Designing a minibinder against an AraC family transcriptional regulator

The starting design was a 75-residue minibinder set against an AraC family transcriptional regulator from Bacillales, possibly a single domain of it.

Target sequence: MIDSSNFATMMQQFKADKFIGKRMRLSCFLKTKDVDTFSGMWMRVDNAFDDVLQFDNMSNRPIKGTTQWNRYTIVLDVPSESSVISFGVILTGQGIIWADQFRFEEVDKNVATTNLEIQTELLDEPVNLSFEEEIS

Starting binder sequence: MRRNELDMMKKLFELFANISRDMRGRLPIWVILGGITDEEFDEIVRILEEEYGLRAEPRRKGDLRYITIYIEEEQ

Predicted complex (target, then binder):
């Protein structure tokens, strides 16, 4: 039986090269039903050694319960040492989340970032997945 | 498989279907699962392949379970 430590995430990764030096906004519409623990969109920017440079998993603004379609955003800088950008949607515990209309856009530096402190534990962040894509 | 396990798998598939539609034509989609038994993981992979017709490559690393989902582009 599934307990409160269960999670599922669906994600993609891509090289950071085209976005170095830019401030990027990831946005999508999310809808939820009966989320009892935590759900949200997430994004992280890593260097070539899988160290996290920028990160936001919406842990300071988690989506719980039943919500209608709303637009959510993450805004992160892509520093010069960046190698990989990863993003996705996560569900921890019970419930349903729907996602639609992902956008990934450069924004002006006047737009405030939403990055969170690195000390946050990331239970579902992938490690080393991008090296397999580079080989193939 | 018990009813509660089936209901959770349906919720995961609804999430997968919506995200896959938005991401179609990009890099493969990765699914990462934690806190799941090997039997549950195998059943999810079977449902993806047999009921949804997706090409799914399962992989295990430590306590995590990964599925690579390949989505073909259409013009």
């Amino acid at each position: 039986m599934i307990d409160s430590s269960n999670f599922a995430t669906m994600m993609q990764q891509f090289k950071a090269d085209k976005f170095i030096g830019k401030r990027m906004r990831l946005s999508c519409f999310l809808k939820t039903k009966d989320v009892d623990t935590f759900s949200g969109m997430w994004m992280r920017v890593d260097n070539a050694f899988d160290d996290v440079l920028q990160f936001d998993n919406m842990s300071n603004r988690p989506i719980k319960g039943t919500t209608q379609w709303n637009r959510y955003t993450i805004v992160l800088d892509v520093p010069s040492e960046s190698s990989v950008i990863s993003f996705g949607v996560i569900l921890t515990g019970q419930g349903i989340i729907w996602a639609d209309q992902f956008r990934f856009e450069e924004v002006d530096k006047n737009v405030a970032t939403t990055n969170l402190e690195i000390q946050t534990e990331l239970l579902d962040e992938p490690v080393n997945l991008s090296f397999e894509e580079e080989i193939s | 498989m018990r009813r509660n396990e089936l209901d959770m798998m349906k919720k995961l598939f609804e999430l997968f279907a919506n995200i896959s539609r938005d991401m179609r034509g990009r890099l493969p989609i990765w699914v990462i699962l934690g806190g799941i038994t090997d039997e549950e993981f195998d059943e999810i992979v079977r449902i993806l392949e047999e009921e949804y017709g997706l090409r799914a490559e399962p992989r295990r690393k430590g306590d995590l379970r990964y599925i690579t989902i390949y989505i073909e582009e259409e013009q």

Every structure and every verdict on binding here was computed, and none was measured.

The binder's first strand paired with a target strand, with backbone hydrogen bonds from W30, I32 and G34 to target M11, T9 and F7, respectively. From the binder's first helix, F16 rested on target M10 and M23 on target F87 and F102. Binder L27, in the following loop, lay against target F14. Each step mutated the template, meaning the best design up to that point, and was compared with it.

1. N18R changed a first-helix residue that had no stable contact with the target. The variant was predicted to bind about as well as the template and was not kept. The arginine found no partner either, which probably explained why the added charge mattered so little.

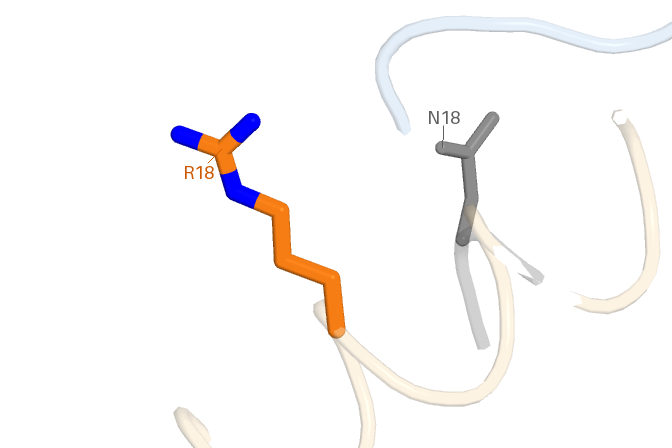
N18R, with the old binder overlaid on the new pose and no target residue near enough to draw; close-ups show old side chains in gray, new ones in orange and target residues in blue. Dashes in these pictures mark polar contacts in a single prediction; the text follows the consensus of the predictions, so the two can differ.

2. E40Y in the second helix came with R59S in the second strand. Neither original residue held a steady target contact. After these mutations, modelled affinity was roughly level, and the template stayed. The pose shifted and binder W30 reached target F131, but both new side chains remained outside the interface.

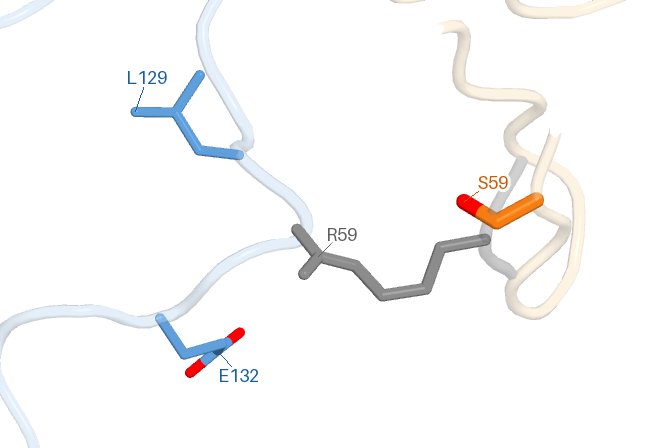
R59S, shown with target L129 and E132.

3. E40R reversed the charge at the same unengaged second-helix position. Versus the template, this was predicted to be about an equally good binder, and it was set aside. R40 made no lasting contact, suggesting that glutamate, tyrosine and arginine were interchangeable here because none engaged the target.

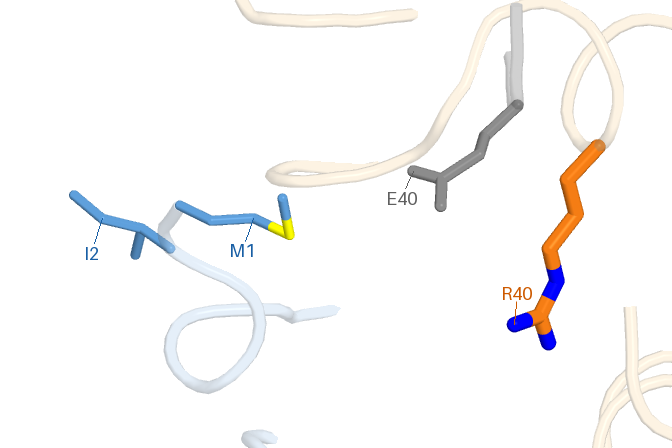
E40R, shown with target M1 and I2.

4. W30Y altered a first-strand residue that packed against target M11 and shared a backbone hydrogen bond with it. The mutation was predicted to leave the design a better binder, and it became the template. Y30 kept both interactions while the pose shifted. The smaller ring may have let the strands settle more comfortably, but the contacts did not explain the gain.

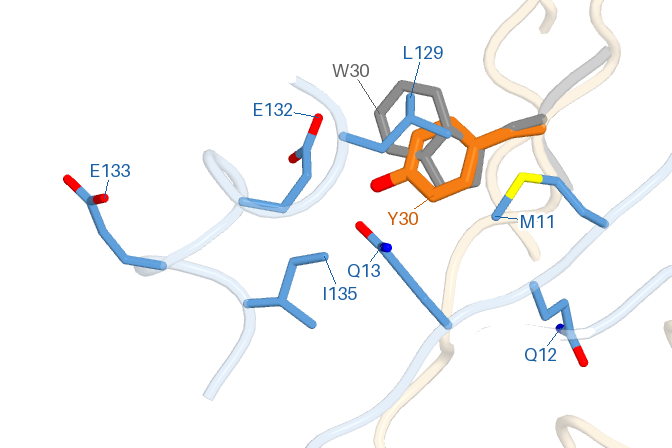
W30Y, shown with target residues including M11, Q12, Q13 and E133.

5. L15M replaced a first-helix leucine lying against target A99, D100 and F102. The computed reading was no real difference in affinity, so leucine stayed. In a shifted pose, methionine lay on target D100 and Q101. A flexible hydrophobic side chain of similar size apparently covered this patch adequately.

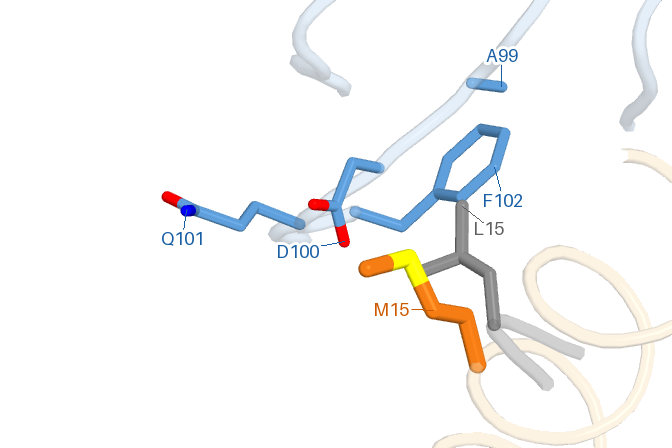
L15M, shown with target A99, D100, Q101 and F102.

6. N4F, Y30W and G34L came together. N4, in the first helix, had touched target I96; Y30 had paired with target M11, and G34, in the loop after the first strand, with target F7. The variant was predicted to be a weaker binder and was dropped. F4 spread over target A8, T9, V89 and I97, W30 added target Q12 and Q13, and L34 packed on target N6 and F7. However, the pose moved and binder L64 left target F7. Undoing step 4 may have contributed, and broader contact did not ensure a better prediction.

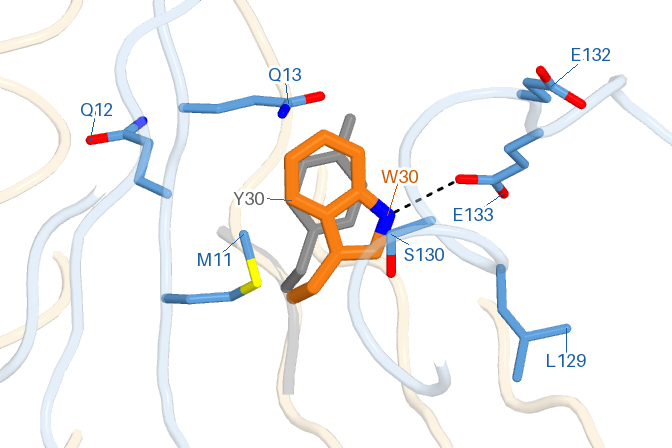
Y30W, shown with target residues including M11, Q12 and Q13.

7. K11N, I19F and M23I all lay in the first helix. K11 had rested on target W98, I19 on target F87 and F102, and M23 on target F14. After these mutations, the binder showed a large gain in predicted affinity and became the template. N11 kept its place on target W98 and hydrogen-bonded to the backbone of target A99. F19 extended its packing to target R103 and F104, and I23 also met target F104. As the pose shifted, binder F16 gained target G88 and a backbone hydrogen bond to target Q12. An aromatic ring among the target's phenylalanines and a short polar side chain near its backbone both made chemical sense, although this step could not divide the credit.

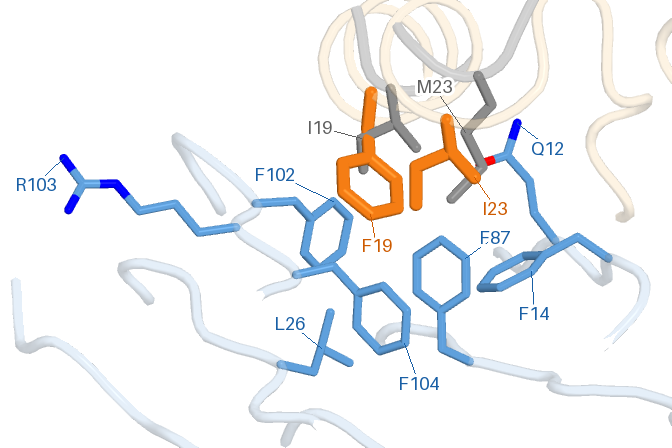
I19F and M23I, shown with target residues including F14, F87, F102 and F104.

8. N11G and F16L shortened two first-helix side chains. N11 had engaged target W98 and A99, while F16 had covered target M10 through Q12, F87 through V89, and F102. Versus the template, the variant was predicted to be the weaker binder and was discarded. G11 only grazed target I96 and I97, L16 retained just target M10, and the pose moved. Lost packing, the lost hydrogen bonds and glycine's tendency to destabilize helices could each have contributed.

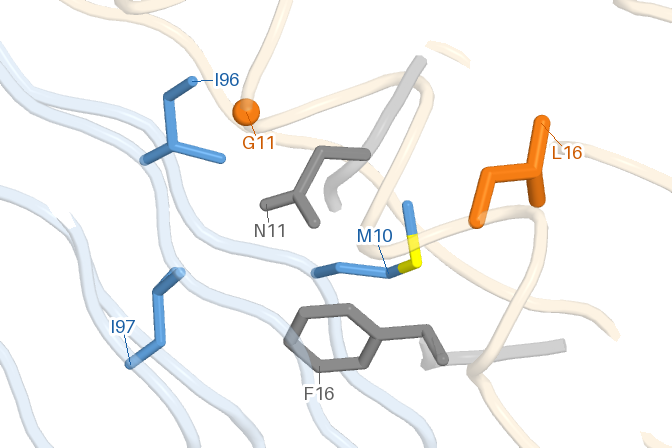
F16L and N11G, with the old binder overlaid on the new pose, shown with target M10, I96 and I97.

9. N11K restored lysine where asparagine had packed on target W98 and bonded to the backbone of target A99. This was predicted to leave the design a poorer binder, so asparagine stayed. K11 held no stable contact. This lone reversal supported a role for N11 in the gain at step 7, probably because a short amide could reach the backbone where a long, mobile lysine did not settle.

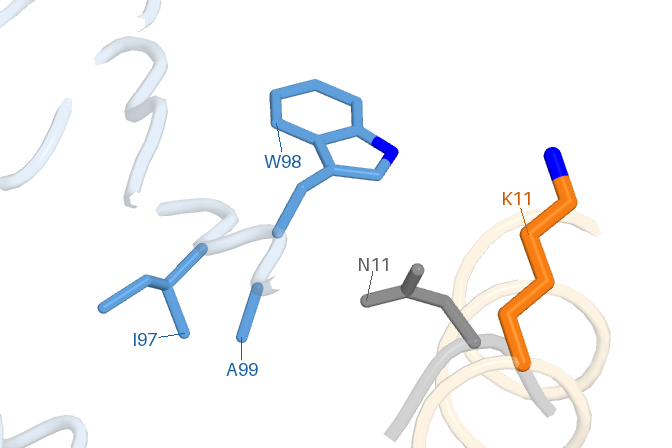
N11K, shown with target I97, W98 and A99.

10. I29N changed a first-strand residue packed against target M10 and Q12. The computed reading was a loss in affinity, and the template stood. N29 kept both neighbours and even hydrogen-bonded to target Q12, while binder M8 lost target I96. The new bond probably did not repay the removal of a hydrophobic, strand-favoring side chain beside the target's methionine.

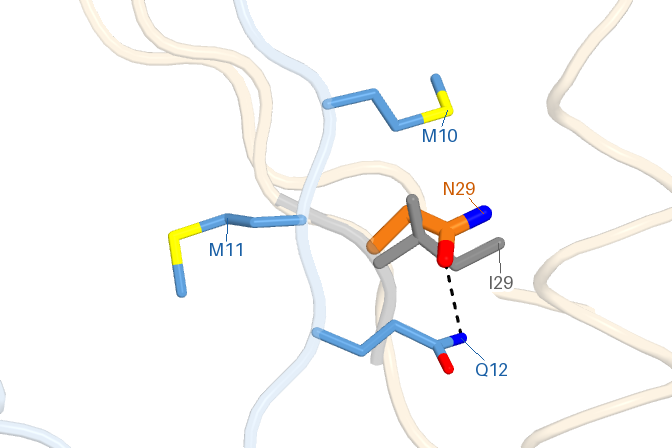
I29N, shown with target M10, M11 and Q12.

11. I29Q revisited that position on target M10 and Q12, together with K61E in the second strand, where lysine had formed a salt bridge with target E132. The variant was predicted to be a weaker binder and was not kept. Q29 still touched the same residues, but E61 lost the bridge, and binder M8 left target L91 and I96. A polar residue at 29 was consistent with the previous loss, though the charge reversal could also have been responsible.

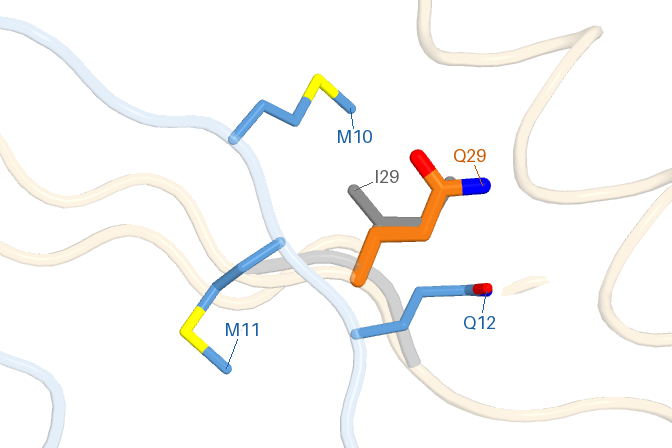
I29Q, shown with target M10, M11 and Q12.

12. N4D and F16W were both in the first helix. N4 had touched target I96, and F16 had filled the patch around target M10, F87 and F102. After these mutations, the binder showed a loss in modelled affinity, leaving the template unchanged. D4 had no steady partner. W16 kept most of the packing but lost target V89 and the backbone bond to target Q12, and binder N11 lost its bond to target A99. The larger ring may have nudged the helix away, but its effect was not separated from that of N4D.

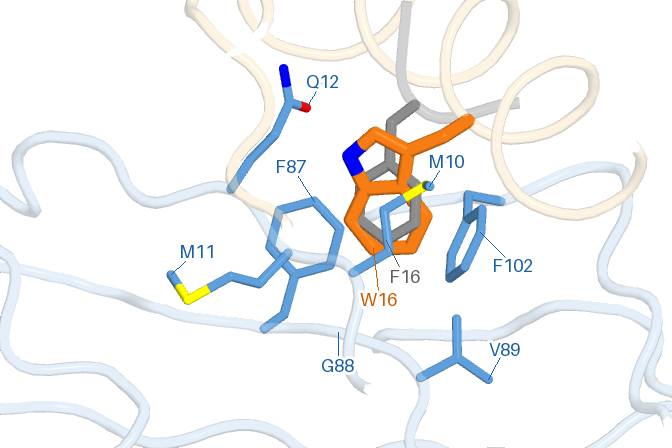
F16W, shown with target residues including M10, Q12, F87, V89 and F102.

13. L15M was tried in the newer template, where this helix leucine lay along target A99 through F102. The variant was predicted to be about an equally good binder, and leucine was retained. Methionine touched the same residues, again suggesting that either side chain suited the patch.

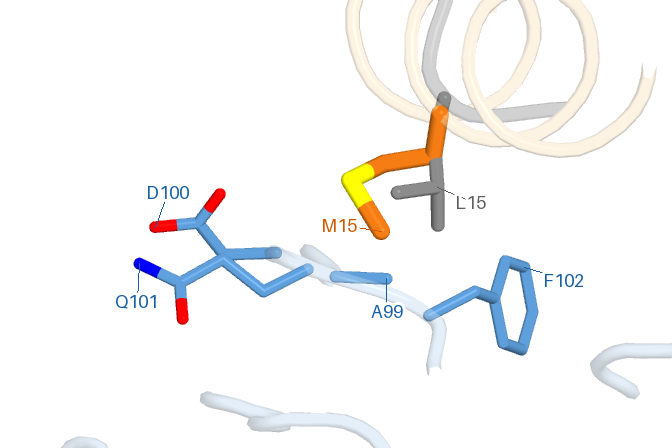
L15M, shown with target A99, D100, Q101 and F102.

14. G35D was combined with L64F. G35, in the loop after the first strand, had only brushed target N6, and L64, in the third strand, had packed on target F7. The pair was predicted to leave the design a better binder, and it became the template. D35 hydrogen-bonded to target S4 and rested on target S5, while F64 packed on target P126 and F131. Binder R24 and P28 also reached target S136 and E133, respectively. Either a polar anchor near the target's N-terminus or aromatic packing on its C-terminal loop could have accounted for the gain.

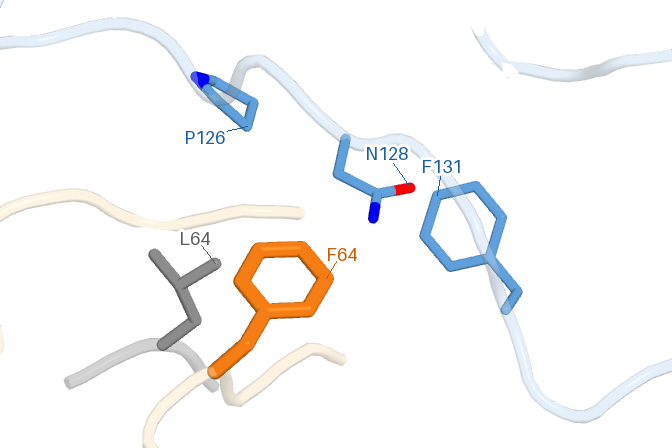
L64F, with the old binder overlaid on the new pose, shown with target P126, N128 and F131.

15. L12Y and L15M in the first helix came with R24K in the following loop. L12 had nestled among target M10, V89, W98 and A99, and L15 along target A99 through F102. R24 had formed a salt bridge with target D17 and a hydrogen bond to the backbone of target S136. The computed reading was a large loss in affinity, and the variant was dropped. Y12 bonded to the backbone of target I97 but lost target V89, M15 lost target Q101, and K24 merely skimmed target K18. Since L15M had been neutral alone, crowding by tyrosine or loss of the arginine's bonds seemed likelier causes.

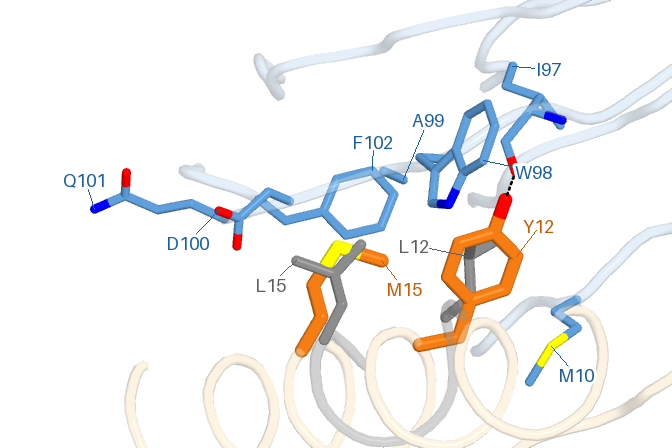
L12Y and L15M, shown with target residues including M10, I97, W98, A99 and F102.

16. L12Y and N18F in the first helix were joined by F64L in the third strand. L12 had occupied its hydrophobic site by target W98, N18 had been unengaged, and F64 had rested on target P126 and F131. The variant was predicted to be a much weaker binder and was discarded. In the shifted pose, Y12 had no stable contact, F18 scarcely reached target A99, and L64 lay on target L129. Tyrosine may again have been too bulky at 12, though it was never tested alone.

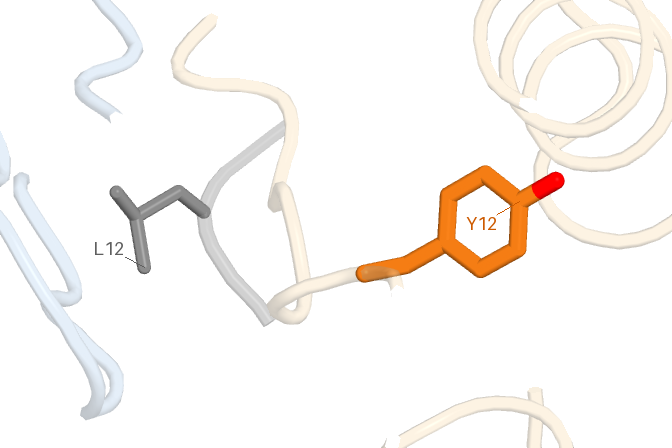
L12Y, with the old binder overlaid on the new pose and no target residue near enough to draw.

17. N4R was paired with N18F in the first helix. N4 had hydrogen-bonded to the backbone of target G93 and G95, while N18 had no steady partner. After these mutations, predicted affinity fell sharply, and the template stayed. R4 made no lasting contact and F18 only grazed target F102. The pose moved, breaking the bonds from binder F16 to target Q12 and from binder R24 to target D17. Losing the asparagine's anchor or adding a largely unburied aromatic ring might each have been costly.

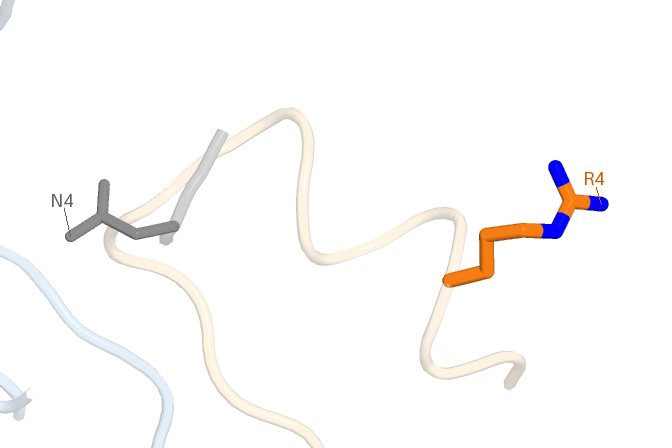
N4R, with the old binder overlaid on the new pose and no target residue near enough to draw.

The best design overall came from step 14 and carried K11N, I19F, M23I, W30Y, G35D and L64F. It was predicted to bind far better than the start, and its interface was modelled with confidence.

Final binder sequence: MRRNELDMMKNLFELFANFSRDIRGRLPIYVILGDITDEEFDEIVRILEEEYGLRAEPRRKGDFRYITIYIEEEQ

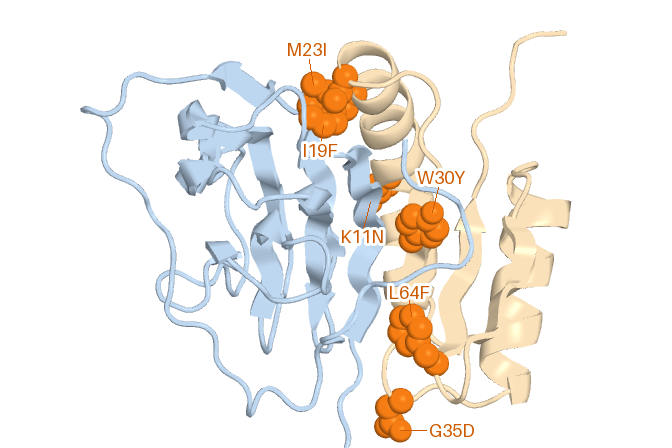
The whole final complex, with the target in pale blue, the binder in pale orange and side chains that differ from the start as orange spheres.

The predictions favored a binder that paired its first strand with target F7, T9 and M11, with hydrophobic isoleucine at 29 and tyrosine rather than tryptophan at 30. Beside that strand, they favored a hydrophobic helix face: leucine at 12 by target V89 and W98, leucine or methionine at 15, phenylalanine at 16 by target M10, and F19 with I23 by target F104. Asparagine was preferred to lysine at 11, where it bonded to the target backbone, at I97 in the final model. At the edges, the favored design had N4 on the target's G93 to G95 loop, R24 on target D17, D35 on target S4, and F64 on target P126 and F131, although none was tested in isolation.

The predictions argued against polar residues at 29 and lysine at 11. Less certainly, because these came in combinations, they disfavored resizing F16, placing tyrosine at 12 or phenylalanine at 18, replacing N4 or R24, and reversing the charge at 61. Position 40, which never held a steady target contact, offered no predicted gain.